Substitutions in a minibinder against a putative tick transposon protein

The target is a putative transposon protein from ticks (Ixodidae), or possibly one domain of it.

Target sequence: MTMFNEITKHYKLQRRVYSPPHHKLNRAQSVQWRQLQTKSYRNLALLHAMYPEIYATAQCKDCKARASLEHILWECQVLNHSNENAASTDSLRARWLAVLLSSVLDDQLWAIQRAEEAARRQDLLADT

Starting binder sequence: SRKEKLIELFASAKDVDEFYTNLLLYHDEKAEDDNFTEEDEEKLDKEIDEAGEEAYELFLKRVQ

Predicted starting complex, target first:
């Protein structure tokens, strides 16, 4: 019927929408960039679903809302590092969405650095 | 062979997130060529489809 299976269909949709990693990113940064675009970057909602014996809850460590990727990157008021968007989560969300479509190196570095900080504050990187 | 090496690369992913990411990154690497044509894109898509489908079966057996 179709030449595509669910595996390659999902990958092709993501490829069409999102800018590739900038060539100056190293391999780890390139992996993280694609994970952010696919929403596969480490977060408790994902890890609890995959590994409930290791990650017993999907709740944010500080505010108890579901710790999805969106939550740890821009929705959580307690974990949101800095005053960058203390006035509006809508403004931070808009910045993230624009950045994830960007081919500009500095935008990609911004996203990668912010995601790493968010994950570390959720203890997703500290022990490994 | 090239296909066999690609199957090994894709199947070596630690989880499904890495699996999809590796498919995207392989395409990114090959598509960076300034002379990359529409015909090249079709060939690359076929290469990834064939290797990715076989690799996914191996990947599932290993991680499940």
């Amino acid at each position: 019927m179709t030449m595509f299976n669910e595996i390659t269909k999902h990958y092709k949709l993501q490829r069409r929408v999102y800018s590739p990693p900038h060539h100056k990113l190293n391999r780890a940064q390139s992996v993280q960039w694609r994970q952010l675009q696919t929403k596969s970057y480490r977060n408790l909602a994902l890890l609890h679903a995959m590994y409930p014996e290791i990650y017993a809850t999907a709740q944010c460590k500080d505010c108890k809302a579901r710790a999805s990727l969106e939550h740890i990157l821009w929705e959580c008021q307690v974990l949101n590092h800095s005053n960058e968007n203390a006035a509006s989560t809508d403004s931070l969300r808009a910045r993230w969405l624009a950045v994830l479509l960007s081919s500009v190196l500095d935008d990609q570095l911004w996203a990668i650095q912010r995601a790493e900080e968010a994950a570390r504050r959720q203890d997703l990187l500290a022990d490994t | 062979s090239r296909k066999e090496k690609l199957i090994e690369l894709f199947a070596s992913a630690k989880d499904v997130d890495e699996f999809y990411t590796n498919l995207l990154l392989y395409h990114d690497e090959k598509a960076e060529d300034d002379n990359f044509t529409e015909e090249d894109e079709e060939k690359l898509d076929k290469e990834i489809d064939e290797a990715g489908e076989e690799a996914y079966e191996l990947f599932l057996k290993r991680v499940q």

All structures and outcomes here come from computed models of the complex and their scoring, and none has been measured.

1. What does Asp49Glu do in the binder's third helix, where Asp49 forms a salt bridge with the target's Lys12? The modelled interaction gets much stronger, and this mutant becomes the best design so far. Glu49 lies against the target's Thr8, Tyr11 and Lys12, and the binder's Asp45 gains a hydrogen bond to that tyrosine. The extra reach may help, but glutamate also suits a helix better than aspartate, so the benefit need not come from the new contacts.

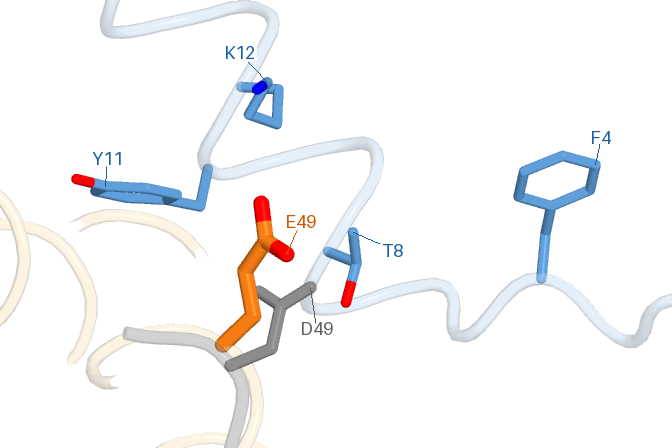
Asp49Glu is shown beside the target's Thr8, Tyr11 and Lys12, with the old side chain gray, the new one orange and target residues blue. Throughout, dashed lines are the polar contacts of just the one model drawn; the text follows the consensus of the predictions, so the two can differ.

2. How does the binder fare with Leu25Ile + Glu41Phe, given that Leu25, in its second helix, touches the target's Val31 and Arg34, while Glu41, in its third, pairs with the target's Arg15? The calculation strongly disfavors the mutant. Ile25 keeps the same partners, but Phe41 finds no lasting hold on the target. Trading a charge pair for a bulky, unpartnered ring is the likelier cause, though this mutant alone cannot separate the substitutions.

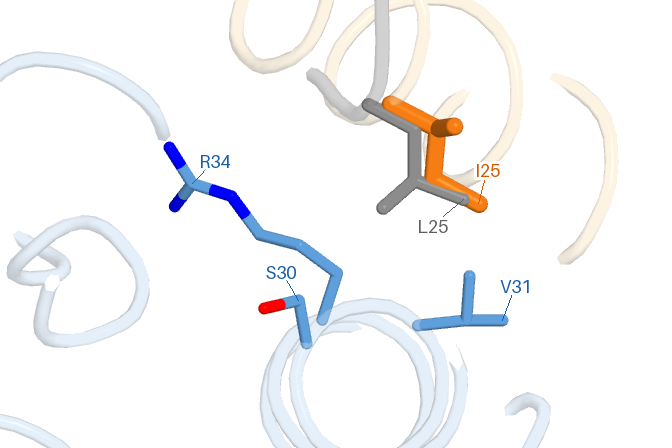
Leu25Ile is shown with the target's Ser30, Val31 and Arg34.

3. What comes of Asp17Val + Phe19Leu, early in the binder's second helix, where Asp17 rests on the target's Ser40 and Phe19 on its Ile7? The pair is predicted to diminish binding and is dropped. Both new side chains keep those partners, yet the hydrogen bonds from the binder's His27 to the target's Arg15 and from its Asp45 to the target's Tyr11 disappear. The binder may sit a little differently, but neither substitution can be singled out.

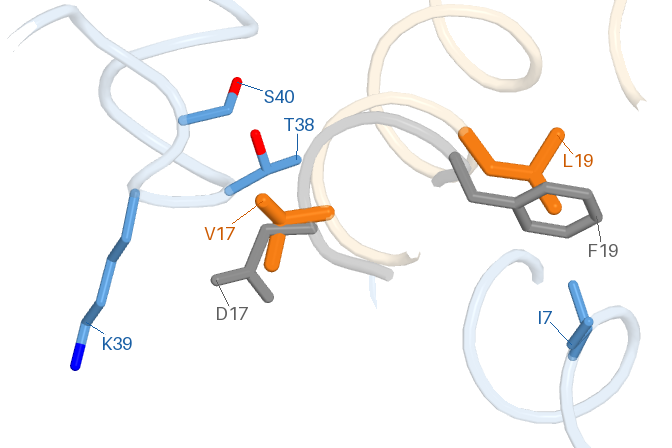
Asp17Val + Phe19Leu is shown with the target's Ile7, Thr38, Lys39 and Ser40.

4. What is the effect of Leu23Trp, at a second-helix position that leans on the target's Tyr11? It is predicted to be very harmful. Trp23 reaches the target's Ile7 as well as Tyr11, but the binder's Phe19 loses Ile7, and its Glu49 loses Tyr11 and Lys12. The large indole ring probably crowds its neighbors away from the target.

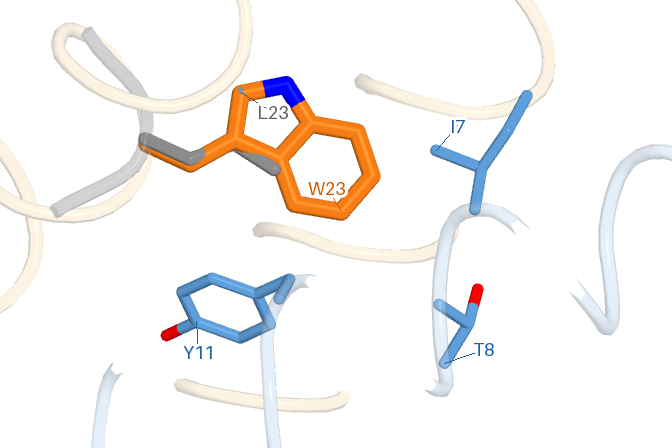
Leu23Trp is shown with the target's Ile7, Thr8 and Tyr11.

5. What happens with Glu18Ser + Leu25Trp, when the binder's Glu18 only grazes the target's Ser40 and Leu25 sits against its Val31 and Arg34? This mutant is far inferior by the score. The model cannot place the binder with confidence, so there are no reliable contacts to read. Tryptophan may be too large for the site, although serine could also weaken the second helix.

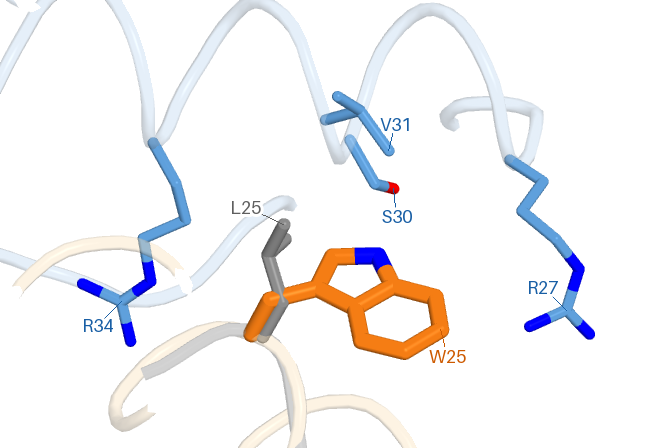
Leu25Trp is shown near the target's Arg27, Ser30, Val31 and Arg34, with the mutant laid onto the earlier design's pose.

6. How does Leu24Met affect the middle of the interface, where the binder's Leu24 nestles among the target's Tyr11, Gln14, Arg15 and Arg34? The modelled interaction gets much weaker. Met24 lets go of Arg15 while keeping the others, and the binder's Glu49 slips off Tyr11 and Lys12. Although similar in size and greasiness, a slender, flexible methionine may fill this hollow less well than a more compact side chain.

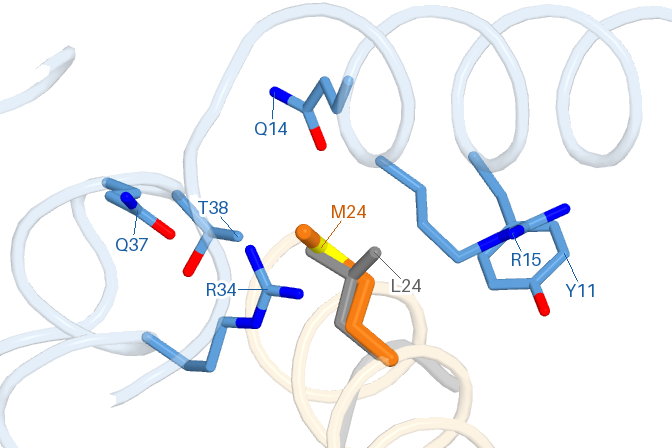
Leu24Met is shown with the target's Tyr11, Gln14, Arg15 and Arg34.

7. What does Leu25Ile do by itself, at the binder's contact with the target's Val31 and Arg34? It is predicted to be harmless but no real help, so leucine stays. Ile25 touches the same residues, while the binder's Glu29 gains a salt bridge with the target's Arg27 to no evident benefit. The site seems to accept either isomer, which points to Glu41Phe as the source of the loss in mutant 2.

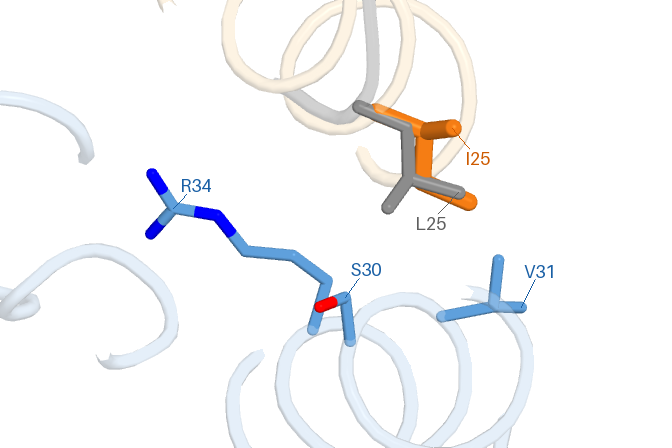
Leu25Ile is shown with the target's Ser30, Val31 and Arg34.

8. What follows from Asp15Ile + Phe19Val, where the binder's loop residue Asp15 brushes the target's Leu46 and Phe19 covers its Ile7? The calculation rates the mutant about level with the best design so far, and it is not kept. Ile15 settles onto the target's Leu46 and Met50, whereas the smaller Val19 hardly reaches Ile7. New hydrophobic contacts may offset the missing ring and the lost hydrogen bonds to the target's Tyr11 and Arg15.

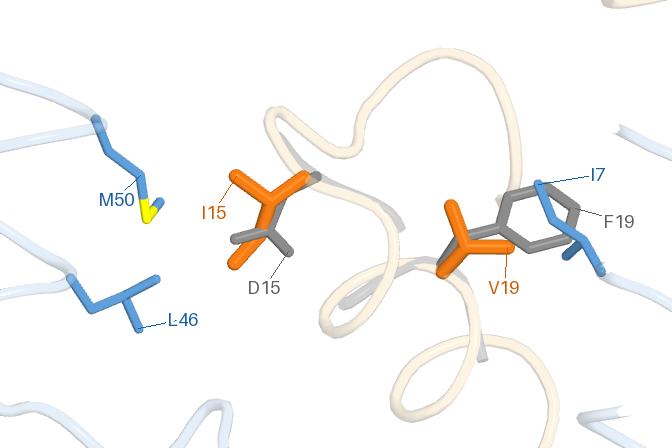
Asp15Ile + Phe19Val is shown with the target's Ile7, Leu46 and Met50.

9. How does the second helix take Tyr20Arg + Glu29Met, when Tyr20 lies over the target's Ile7, His10 and Tyr11 and Glu29 has no consistent partner? Predicted binding is greatly diminished. Arg20 keeps Ile7 and His10 and hydrogen-bonds to the backbone of the target's Thr38, but it leaves Tyr11, while Met29 engages nothing steadily. A positive charge may be unwelcome on this arginine-rich face, though Glu29Met could share the blame.

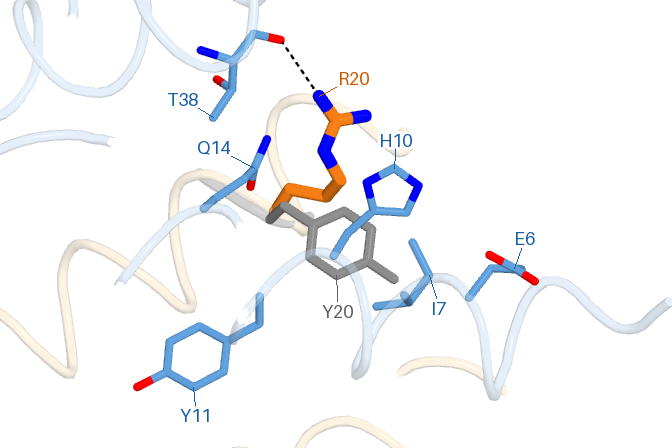
Tyr20Arg is shown with the target's Ile7, His10, Tyr11 and Thr38.

10. What does Glu49Trp do where the binder's glutamate meets the target's Thr8, Tyr11 and Lys12? The substitution is heavily disfavored by the calculation. No trustworthy binding arrangement emerges, so the cause is uncertain. Most plausibly, the rigid ring system does not fit between the binder's third helix and the target.

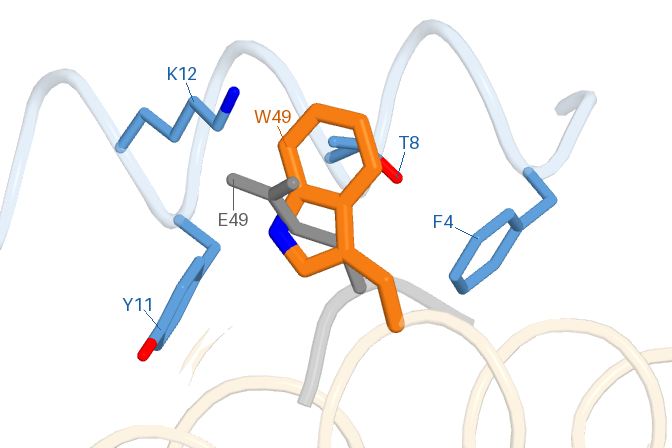
Glu49Trp is shown with the target's Phe4, Thr8, Tyr11 and Lys12.

11. What does Glu49Ala do at that same contact with the target's Thr8, Tyr11 and Lys12? The modelled interaction is essentially unchanged, and glutamate is retained. Ala49 touches only Thr8, so neither the charge nor the long reach appears essential. The gain in mutant 1 may therefore owe more to removing aspartate, since glutamate and alanine both form helices readily without tryptophan's bulk.

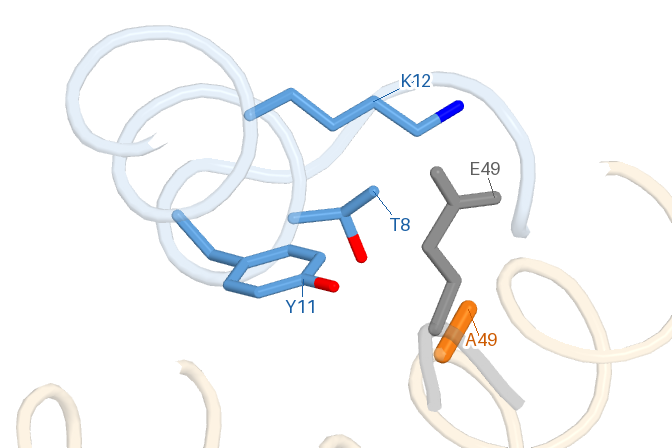
Glu49Ala is shown with the target's Thr8, Tyr11 and Lys12.

12. What is the result of Tyr20Ile, which replaces the binder's ring against the target's Ile7, His10 and Tyr11? It is predicted to boost binding and joins Asp49Glu in the best design so far. Ile20 contacts His10 and Tyr11, and the binder's Glu53 and Tyr56 now reach the target's Phe4, although its Glu49 loses Tyr11 and Lys12. A compact hydrophobic side chain may let the helices settle more comfortably against the target.

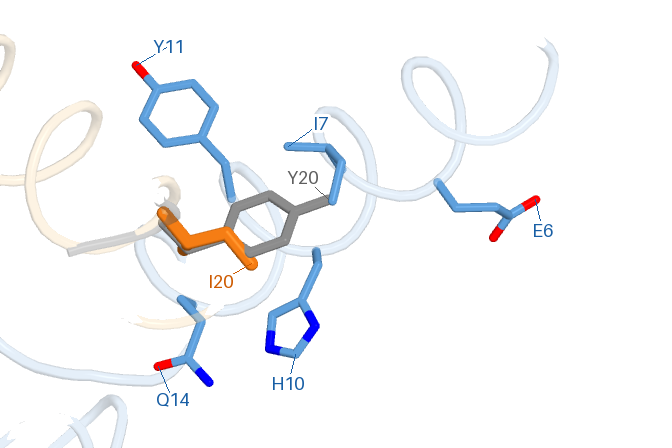
Tyr20Ile is shown with the target's Ile7, His10, Tyr11 and Gln14.

13. How does Leu24His play out in the hollow formed by the target's Tyr11, Gln14, Arg15 and Arg34? By the score it is neither superior nor inferior, and Leu24 remains. His24 preserves all these contacts and adds hydrogen bonds to Gln14 and Arg15, while Arg15 swaps its salt bridge from the binder's Glu41 to its Asp28. The hollow has polar walls, so a compact ring that bonds to them can apparently stand in for leucine.

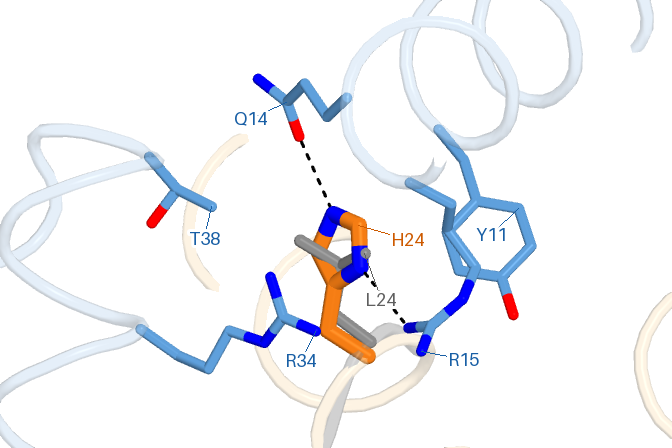
Leu24His is shown with the target's Tyr11, Gln14, Arg15 and Arg34.

14. What about Leu24Arg, again replacing the binder's leucine among the target's Tyr11, Gln14, Arg15 and Arg34? The calculation finds it far less favorable, and the binder no longer has a dependable modelled position. A positive charge between the target's arginines would probably be repelled. Like methionine, arginine is also longer and more flexible than the residues tolerated here.

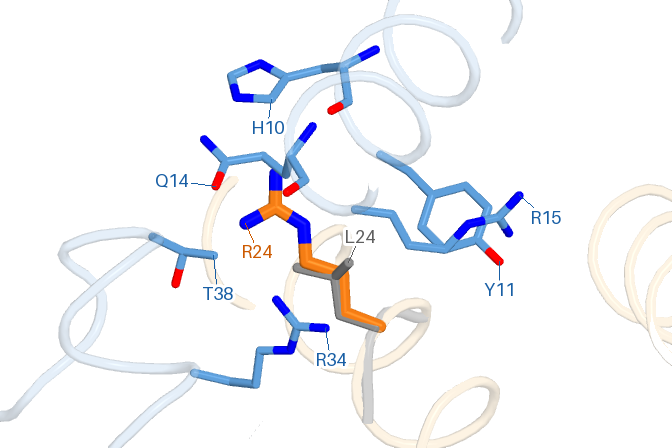
Leu24Arg is shown near the target's Tyr11, Gln14, Arg15 and Arg34, with the mutant laid onto the earlier design's pose.

15. What does Thr21Val + Leu23Met do to the second helix, where Thr21 touches the target's Arg34 and Gln35 and hydrogen-bonds to its Thr38 and Ser40, and Leu23 meets its Tyr11? The modelled interaction gets stronger, and both substitutions are carried forward. Val21 gives up the hydrogen bonds but fits against Arg34, Gln35 and Thr38, while Met23 stays on Tyr11 and the binder's Val16 gains the target's Ile7. Valine offers threonine's shape with a greasier surface, and methionine may adapt where tryptophan could not, but their separate shares are unknown.

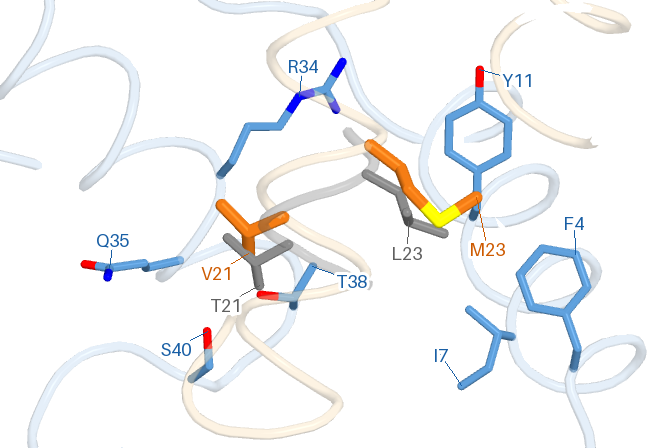
Thr21Val + Leu23Met is shown with the target's Tyr11, Arg34, Gln35, Thr38 and Ser40.

16. How does Glu41Ser alter matters, given the salt bridge between the binder's Glu41 and the target's Arg15? It is predicted to be helpful and becomes part of the best design so far. Ser41 makes only glancing contact with Arg15, which still pairs with the binder's Asp45, and the binder's Val16, Met23 and Asp45 add packing on the target's Thr2, Ile7 and Tyr11, respectively. A small polar residue may give the binder room to adjust. Since this salt bridge is dispensable, the trouble with Phe41 was probably its bulk or greasiness.

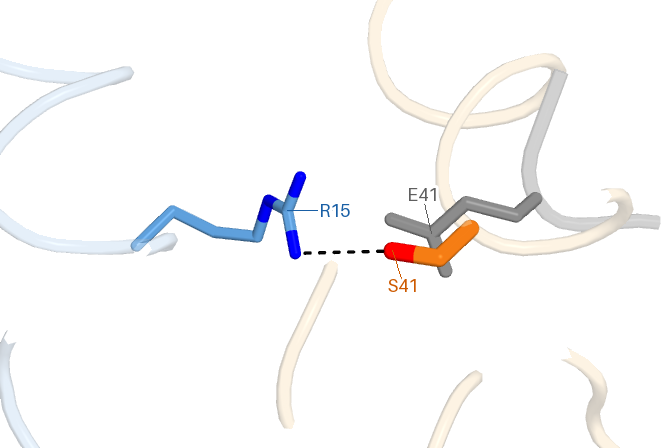
Glu41Ser is shown with the target's Arg15.

17. What does Val21Ile do where the binder's valine rests on the target's Arg34 and Gln35? Predicted binding holds about steady, so valine is kept. Ile21 has the same partners, and its additional carbon seems to find nothing useful to cover.

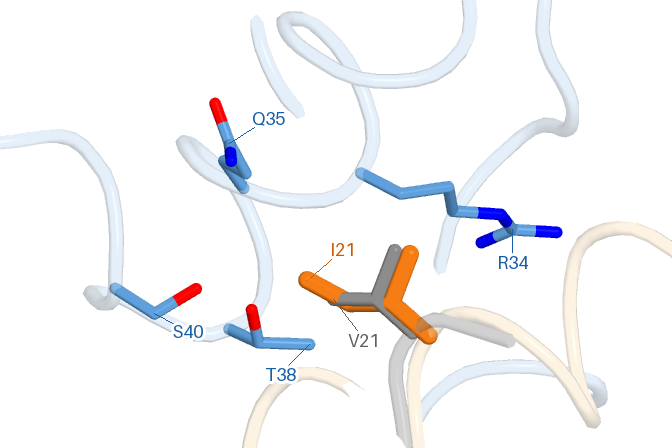
Val21Ile is shown with the target's Arg34, Gln35, Thr38 and Ser40.

18. What comes of His27Tyr, at a second-helix position lying against the target's Arg15? The calculation shows no clear preference, and histidine stays. Tyr27 hydrogen-bonds to Arg15 and extends to the target's Tyr11, but the binder's Asp45 stops packing on that tyrosine. The gain and loss may simply cancel.

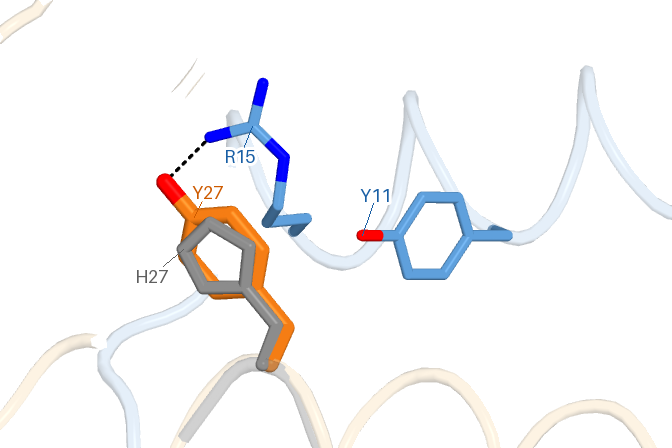
His27Tyr is shown with the target's Tyr11 and Arg15.

19. How does the design respond to Ile20Met, with the binder's Ile20 now seated on the target's Ile7 and His10? The mutant is inferior by the score and is set aside. Met20 reaches the target's His10, Tyr11 and Thr38 but leaves Ile7, as do the binder's Phe19 and Met23. Together with the tyrosine and arginine results, this suggests that a short, branched side chain suits the position better than a longer one.

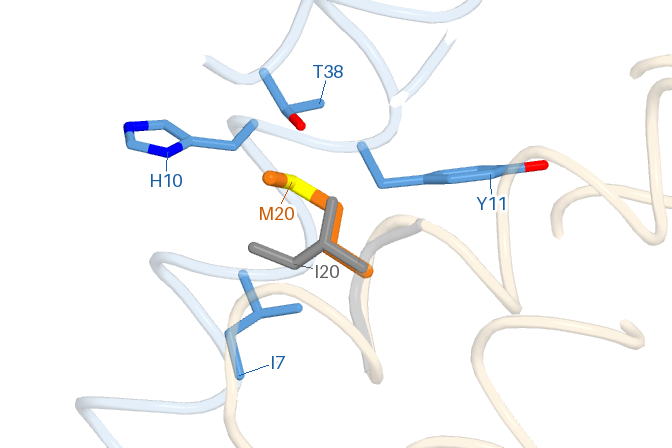
Ile20Met is shown with the target's Ile7, His10, Tyr11 and Thr38.

The best design overall is mutant 16, which carries Tyr20Ile + Thr21Val + Leu23Met + Glu41Ser + Asp49Glu. Its predicted binding is far stronger than that of the starting binder, and its interface is modelled with confidence.

Final binder sequence: SRKEKLIELFASAKDVDEFIVNMLLYHDEKAEDDNFTEEDSEKLDKEIEEAGEEAYELFLKRVQ

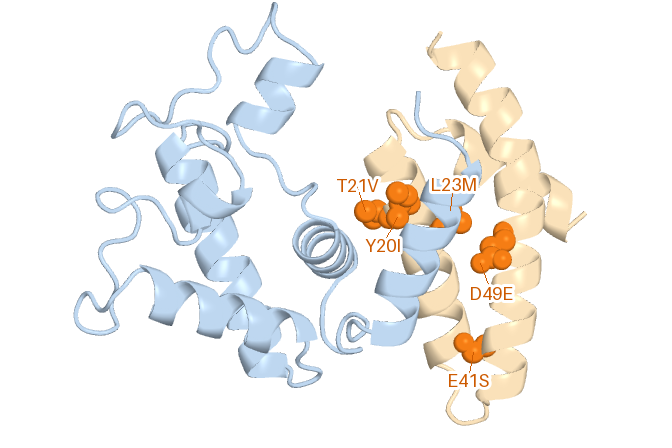
The whole final complex is shown with the target pale blue, the binder pale orange and the side chains that differ from the start as orange spheres.

So what does this target want from a binder? The predictions favor a second helix that presents modestly sized hydrophobic side chains. The binder's Val16, Phe19, Ile20 and Met23 gather around the target's Ile7, with isoleucine the preferred choice at 20. Position 24 takes leucine or histidine among the target's Tyr11, Gln14, Arg15 and Arg34. Valine or isoleucine at 21 and leucine or isoleucine at 25 cover the target's Arg34 and its neighbors, while histidine or tyrosine at 27 meets its Arg15.

Around this core, the favored design pairs its Asp28 with the target's Arg34 and its Asp45 with Arg15, and lays Ile48 on the target's Tyr11 and Tyr56 on its Phe4 and Ile7, though none of these binder positions was varied. The predictions prefer small, polar serine at 41 and glutamate or alanine at 49. They argue against tryptophan at 23 or 49, phenylalanine at 41, methionine at 20 or 24 and arginine at 24, and, less certainly because other substitutions came with them, against arginine at 20 and tryptophan at 25. Throughout, they appear to reward a comfortable fit more than added bulk or an extra hydrogen bond.